# Mutating a minibinder against a perlucin-like protein

The target is a perlucin-like protein from *Mya arenaria*, or possibly one domain of it.

Target sequence: MWQLLIIACYIGVQNTQGRTFTLCPDGWLANRGSCYWFGHIETPMDFTTAEEYCRHHSSHLVHVNNSDENDFLKDRLRQLRPSHFWMGLTDELTEGHWVWSDTDTTAPFLNFNPSEQAHSTEDCVIFARNYDYTWADYECSNRVAPLCEMPGWSDPEVAIVG

Starting binder: SPYAQAERILDAVPRALPDRGGTAVWVDVEADDPEERREIIRELAALARPRLAELYGSEPEIELDDRSIWIRVR

Folding the sequences together gives this model.
């Protein structure tokens, strides 16, 4: 069993660090292995509805894992008509402990606006238009446009078997 | 090589189109060196025009920048 995995890795995955491109369908913006959908600002949703919206498209509310990803998203948001956007970050389970709502994993990178004061009733997080899209906690019942993310498509010839 | 990378990407485009929304795809190119990335994109655009035109029977619409390329076939 392990020998088949070694052979598959040797043949098929020698280039795993070499993810060289990301393909996304029309309407989704490609970046570094992910596809992003910027929801329509005319149809804002509460947080739970936004989560379901993204799941319907085989995606999730965006995970922002590093500053490069954050900067990419903010650059696109600045080009749109000004509006807040949901991300997938919450501290509903434990105040001050920020996790991705779909996986319950701790967020490794945060970009909250320093002028924003945390409130115990604001358990959800937006890209805040009034803070140049730095982050703010927000009431989950507010209606905001979703920002969805899904994995992009890459060259299957380098994919690991299994 | 940038040419080999461009060929790999171009070979993937027809496979991605049916699964990813039909007639158009965004391609984000990752390379550590920005000059290498630009060369891959330049090669990809040059290879894509004749190959996708032959494959789909019409000239593809291509838009590109330093990092990504958008390709639409009809």
């Amino acid at each position: 069993m392990w020998q088949l995995l070694i052979i598959a890795c040797y043949i098929g995955v020698q280039n795993t660090q070499g993810r060289t491109f990301t393909l996304c369908p029309d309407g989704w913006l490609a970046n570094r292995g992910s596809c992003y959908w910027f929801g329509h600002i005319e149809t804002p949703m509460d947080f739970t509805t936004a989560e379901e919206y993204c799941r319907h498209h085989s995606s999730h509310l965006v995970h922002v894992n590093n500053s490069d990803e954050n900067d990419f998203l903010k650059d696109r948001l600045r080009q749109l008509r000004p509006s807040h956007f949901w991300m997938g970050l919450t501290d509903e389970l434990t105040e001050g402990h920020w996790v991705w709502s779909d996986t319950d994993t701790t967020a490794p990178f945060l970009n909250f606006n320093p002028s924003e004061q945390a409130h115990s009733t604001e358990d959800c997080v937006i890209f805040a238009r009034n803070y140049d899209y730095t982050w703010a906690d927000y009431e989950c019942s507010n209606r905001v446009a979703p920002l969805c993310e899904m994995p992009g498509w890459s060259d299957p010839e380098v994919a690991i078997v299994g | 090589s940038p040419y080999a990378q461009a060929e790999r990407i171009l070979d993937a485009v027809p496979r991605a189109l049916p699964d990813r929304g039909g007639t158009a795809v965004w391609v984000d190119v990752e390379a550590d060196d920005p000059e290498e990335r630009r060369e891959i994109i330049r090669e990809l655009a040059a290879l894509a025009r004749p190959r996708l035109a032959e494959l789909y029977g019409s000239e593809p619409e291509i838009e590109l920048d330093d990092r990504s390329i958008w390709i639409r076939v009809r």

All structures and binding effects here are computed, and confirming them would take experiments.

## Variant 1

Q: The starting binder, the first reference, has no reliably modelled position on the target. What follows from mutating its arginine 20 to proline in helix 1 and aspartate 28 to glutamate in strand 1?

A: The variant ranks worse and is dropped. Its position is also uncertain, so contacts cannot explain the loss.

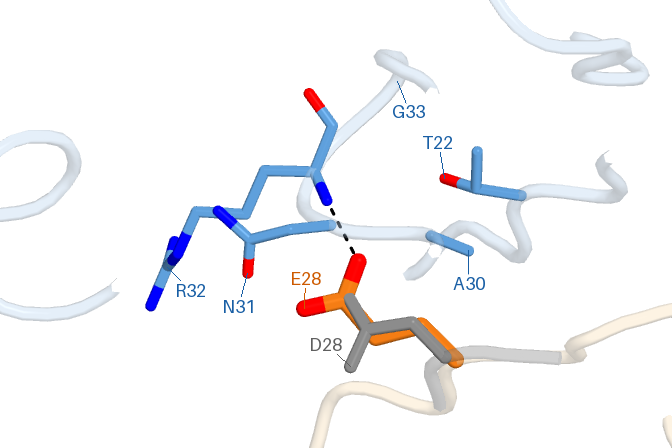
Aspartate 28 to glutamate is overlaid near target Thr22, Ala30, Asn31 and Arg32, with the old side chain gray, the new orange and target residues blue. In every panel, a dashed line is a polar contact in that particular model; the discussion ignores those that don't recur across predictions.

## Variant 2

Q: Binder Asp19, in helix 1, has no dependable contacts. How does aspartate 19 to phenylalanine fare?

A: The predicted effect is negative, and the reference stays. The added aromatic ring leaves the binding arrangement unresolved.

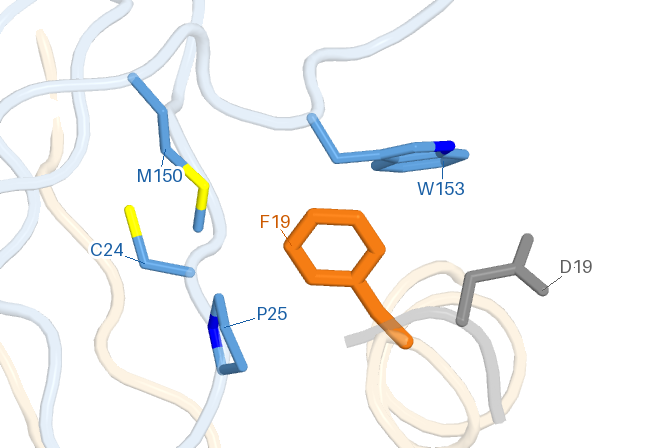
Aspartate 19 to phenylalanine appears near target Cys24, Pro25, Met150 and Trp153.

## Variant 3

Q: Binder Pro18, also in helix 1, likewise has no established partner. What does proline 18 to arginine do?

A: It brings a predicted gain and becomes the reference. Arg18 makes no consistent target contact, so the benefit may come from removing a proline that distorts the helix.

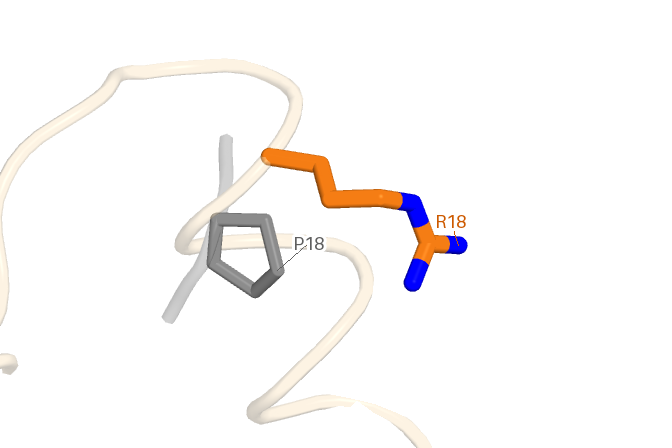
Proline 18 to arginine is shown with no target residue nearby.

## Variant 4

Q: In binder helix 1, Ile9 rests against target Phe21 and Arg15 against target Trp153. What happens with isoleucine 9 to leucine and arginine 15 to lysine?

A: The modelled interaction gets weaker, and neither is kept. The binder can no longer be placed reliably. Both mutations preserve chemical class, suggesting that exact shape matters at one or both positions.

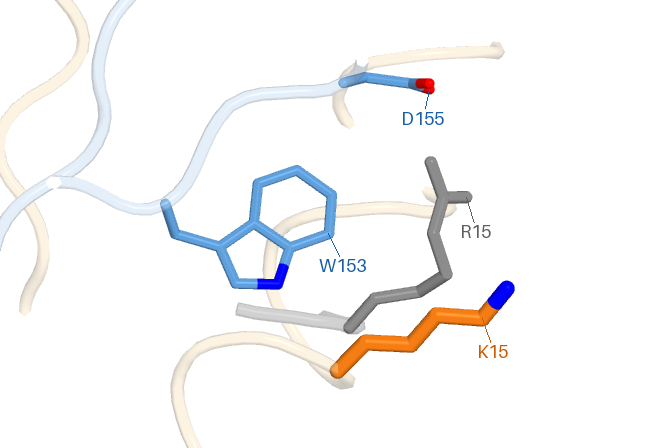
Arginine 15 to lysine is overlaid near target Trp153 and Asp155.

## Variant 5

Q: Binder Arg8, in helix 1, touches target Ile160. How does arginine 8 to proline compare?

A: It ranks worse, so Arg8 stays. Pro8 only grazes target Phe21 and Val158. Contacts appear elsewhere, including binder Val25 with target Leu23, but helix strain from proline may outweigh them.

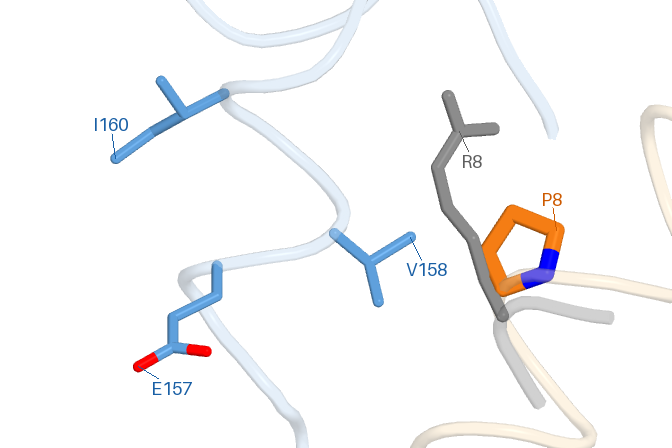
Arginine 8 to proline appears beside target Glu157, Val158 and Ile160.

## Variant 6

Q: Binder Ile9 meets target Phe21. What is the effect of isoleucine 9 to valine?

A: The predicted loss is large, and Ile9 remains. The variant has no dependable placement. Valine is one carbon smaller and probably fills the space against Phe21 less well.

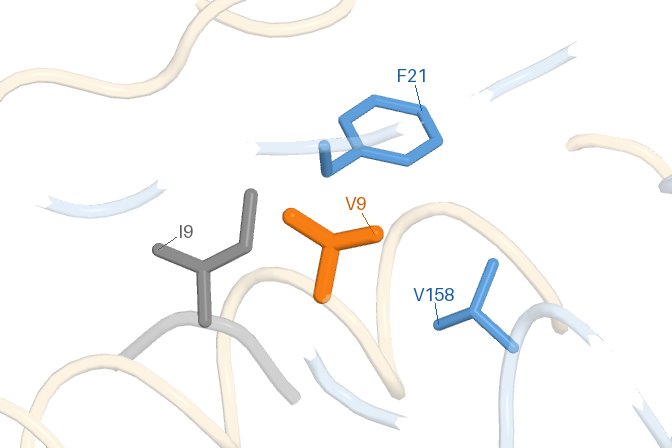
Isoleucine 9 to valine is drawn with target Phe21 and Val158.

## Variant 7

Q: Binder Trp26, in strand 1, forms a backbone hydrogen bond with target Cys24 and lies against target Leu29 and Ala30. What does tryptophan 26 to histidine bring?

A: This variant ranks far better and becomes the reference. His26 keeps those contacts and adds a hydrogen bond to the Ala30 backbone, which a compact polar ring seems well suited to reach. Elsewhere, binder Arg20 gains contact with target Pro25 and Trp153, while binder Gln5 leaves target Arg19.

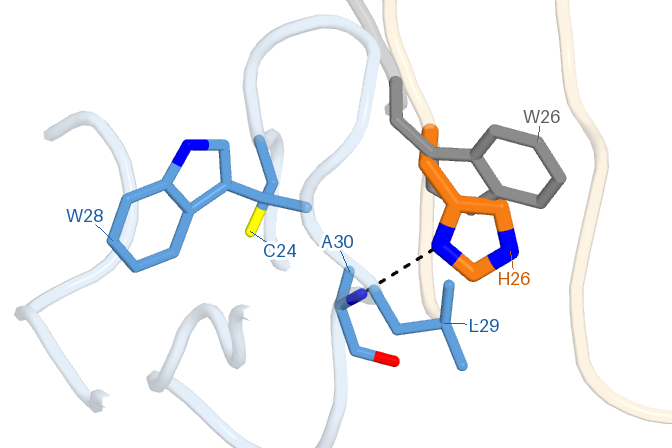
Tryptophan 26 to histidine appears among target Cys24, Trp28, Leu29 and Ala30.

## Variant 8

Q: Binder Ile9 touches target Phe21, while His26 engages target Cys24, Leu29 and Ala30. What about isoleucine 9 to methionine with histidine 26 to arginine?

A: The modelled interaction gets much weaker, and both are dropped. The binder shifts. Met9 reaches target Phe21 and Trp153, but Arg26 keeps only the Cys24 backbone bond, and binder Ala12 and Arg15 lose contacts. Either longer side chain could be disturbing the fit.

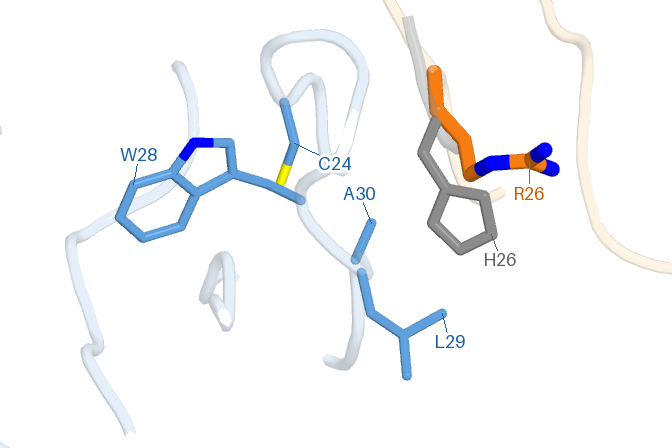
Histidine 26 to arginine is shown with target Cys24, Trp28, Leu29 and Ala30.

## Variant 9

Q: Binder Asp28 pairs backbones with target Thr22, touches target Ala30 and Asn31, and hydrogen-bonds to the backbone of target Arg32. How does aspartate 28 to glutamine fare?

A: The predicted effect is strongly negative, so the reference stands. Gln28 keeps these contacts and adds a hydrogen bond to Asn31, while binder Asp19 loses one to target Trp153. These changes do not readily explain so large a loss.

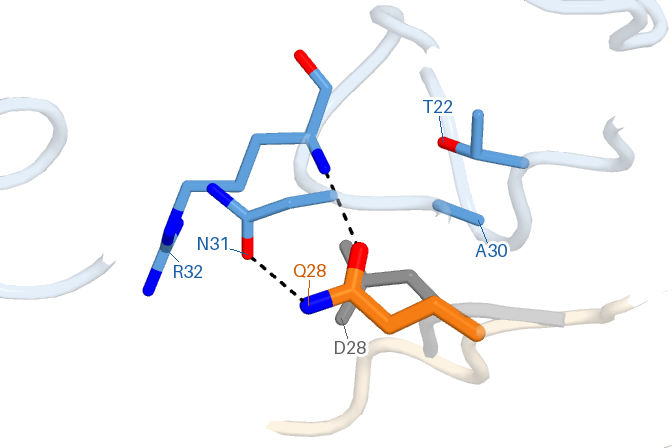
Aspartate 28 to glutamine appears beside target Thr22, Ala30, Asn31 and Arg32.

## Variant 10

Q: In binder helix 1, Gln5 touches target Gly18, and Asp19 touches and hydrogen-bonds to target Trp153. What follows from glutamine 5 to methionine and aspartate 19 to valine?

A: The ranking is about the same, and neither is adopted. Met5 meets target Arg19 and Phe21, and Val19 touches Trp153 without the hydrogen bond. Added nonpolar contact may offset lost polar bonds.

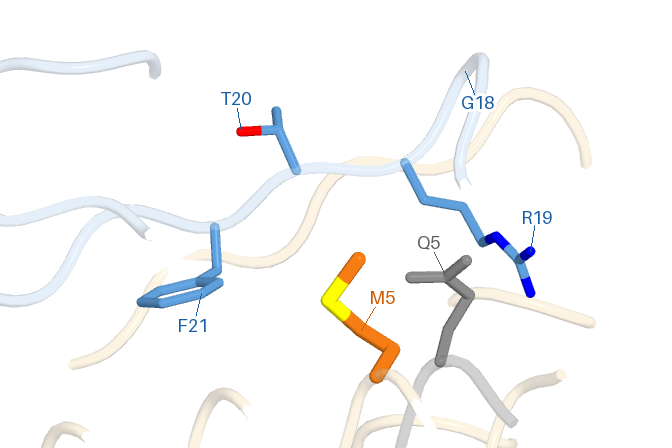
Glutamine 5 to methionine is drawn with target Gly18, Arg19, Thr20 and Phe21.

## Variant 11

Q: Binder His26 engages target Cys24, Leu29 and Ala30. Binder Arg67, in a loop, hydrogen-bonds to target Asn31 near the similarly charged target Arg32. What do histidine 26 to tyrosine and arginine 67 to histidine do?

A: They cause a large predicted loss and are discarded. Tyr26 retains only the Cys24 backbone bond, and His67 has no consistent partner. Lost contacts at either site could be responsible.

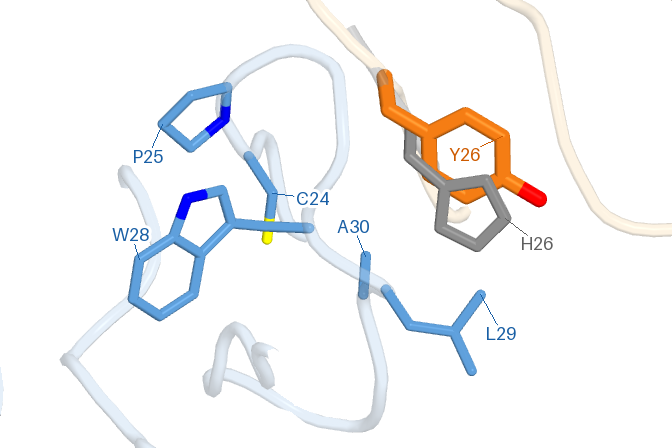
Histidine 26 to tyrosine appears among target Cys24, Pro25, Trp28, Leu29 and Ala30.

## Variant 12

Q: In binder strand 1, Ala24 touches and pairs backbones with target Asp26, while Asp28 contacts target Thr22, Ala30, Asn31 and Arg32. What happens with alanine 24 to glycine and aspartate 28 to glutamine?

A: The pair ranks better and enters the reference. Gly24 keeps only the backbone bond, and Gln28 preserves its predecessor's contacts. Binder Val25, Val27 and Arg72 gain contact with target Leu23, Phe21 and Asp26, respectively, though some polar bonds disappear elsewhere. Since Gln28 alone ranks far worse, glycine makes the difference in this pairing, perhaps by letting the strand settle closer.

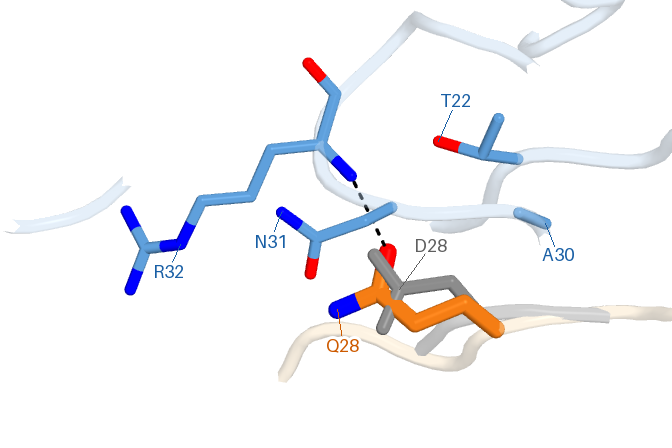
Aspartate 28 to glutamine is shown with target Thr22, Ala30, Asn31 and Arg32.

## Variant 13

Q: Binder Gly22, in a loop, has no stable partner, and Val27, in strand 1, touches target Phe21 and Leu23. How do glycine 22 to methionine and valine 27 to isoleucine compare?

A: The modelled interaction gets stronger, and both are carried forward. Met22 reaches target Pro25, while Ile27 keeps the same partners. Either or both may help by burying more nonpolar surface.

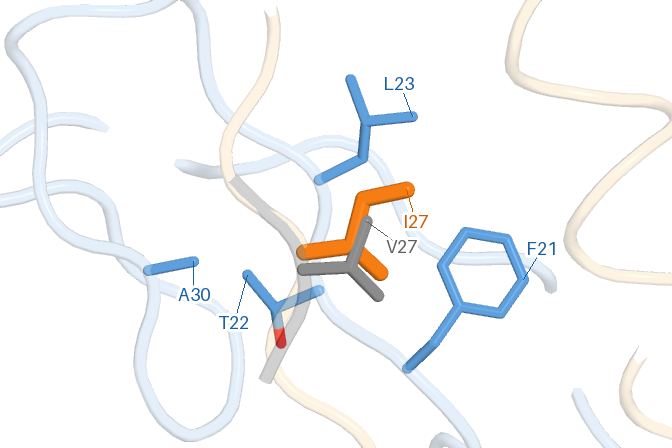
Valine 27 to isoleucine appears beside target Phe21, Thr22, Leu23 and Ala30.

## Variant 14

Q: Binder Ala12, in helix 1, touches target Phe21, and Gln28 pairs with target Thr22 while contacting target Ala30 through Arg32. What about alanine 12 to valine with glutamine 28 to proline?

A: The variant ranks far worse and is dropped. Its placement becomes uncertain. Proline lacks the backbone NH used in strand pairing, and valine might crowd Phe21, but their effects cannot be separated.

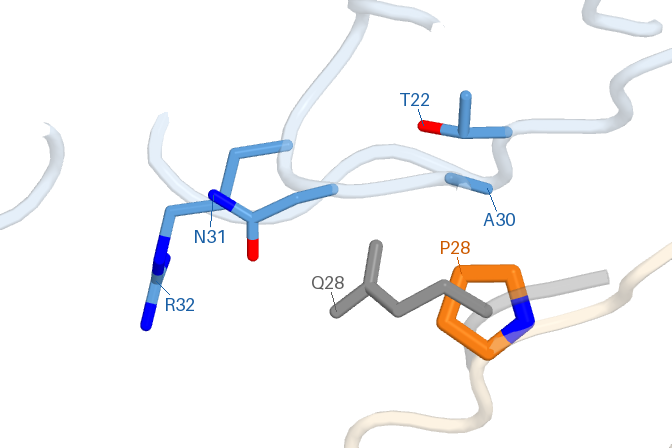
Glutamine 28 to proline is drawn with target Thr22, Ala30, Asn31 and Arg32.

## Variant 15

Q: Binder Asp11, in helix 1, and Asp33, in a loop, lack consistent target contacts. What do aspartate 11 to alanine and aspartate 33 to serine bring?

A: The predicted effect is roughly neutral, so the reference stays. Neither new residue engages the target, which probably explains this, although binder Glu30 loses its contacts with target Arg32.

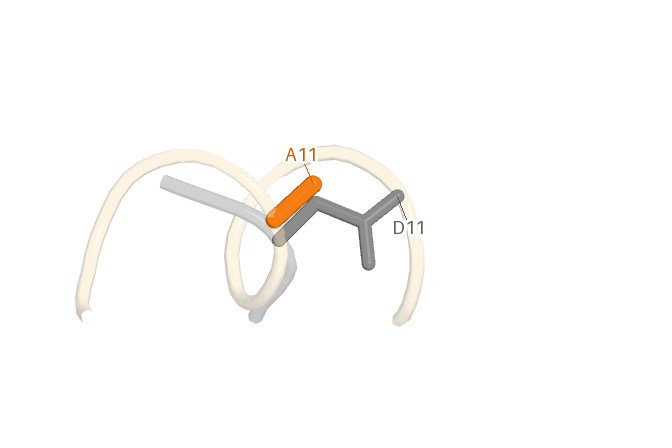
Aspartate 11 to alanine is shown with no target residue nearby.

## Variant 16

Q: Binder Pro50, in helix 2, has no regular target partner. What does proline 50 to glutamate do?

A: The ranking is essentially unchanged, and Pro50 stays. Glu50 also finds no partner. The salt bridge between binder Glu30 and target Arg32 again disappears, suggesting it contributes little.

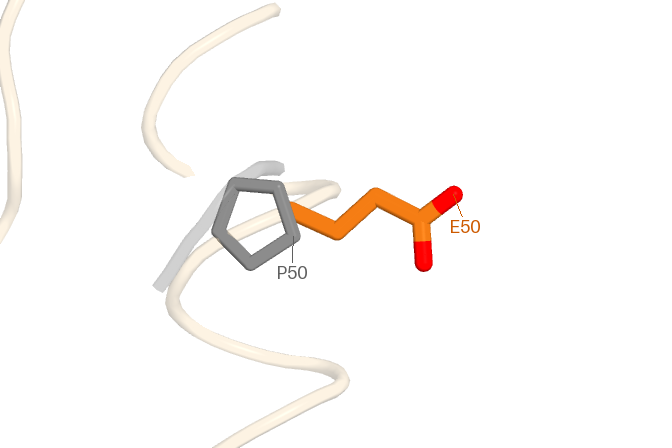
Proline 50 to glutamate appears without any neighboring target residue.

## What the target wants from a binder

Variant 13 is the best overall, ranking far better than the start, with a confidently predicted interface. It carries Arg18, Met22, Gly24, His26, Ile27 and Gln28.

Final binder: SPYAQAERILDAVPRALRDRGMTGVHIQVEADDPEERREIIRELAALARPRLAELYGSEPEIELDDRSIWIRVR

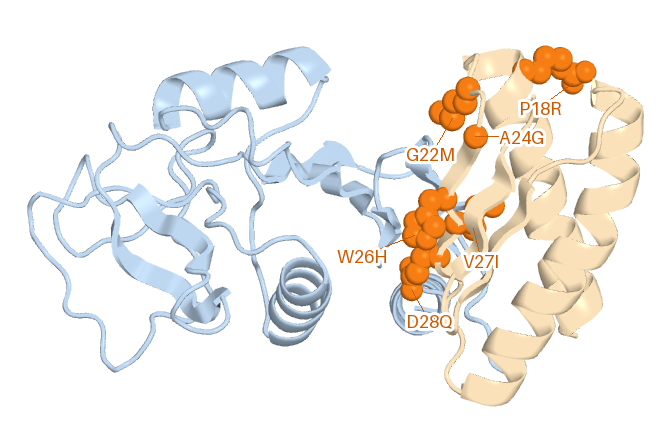
The final complex shows the target in pale blue, the binder in pale orange and the mutated side chains as orange spheres.

The predictions favor backbone pairing of binder Gly24, His26, Gln28 and Glu30 with target Asp26, Cys24, Thr22 and Thr20, respectively. Histidine is the best residue tried at 26, and glutamine at 28 is favored only alongside Gly24.

They also favor closely fitted nonpolar side chains: binder Ile9, Ala12 and Ile27 against target Phe21, binder Ala16, Val25 and Ile27 against target Leu23, and binder Met22 against target Pro25. Around these, binder Arg15 and Arg20 lie against target Trp153, and binder Glu30 and Arg72 form salt bridges with target Arg19 and Asp26, respectively.

The predictions argue against shortening Ile9, placing large side chains at 26, or introducing proline into helix 1 or the pairing strand, though some of this evidence comes from paired mutations.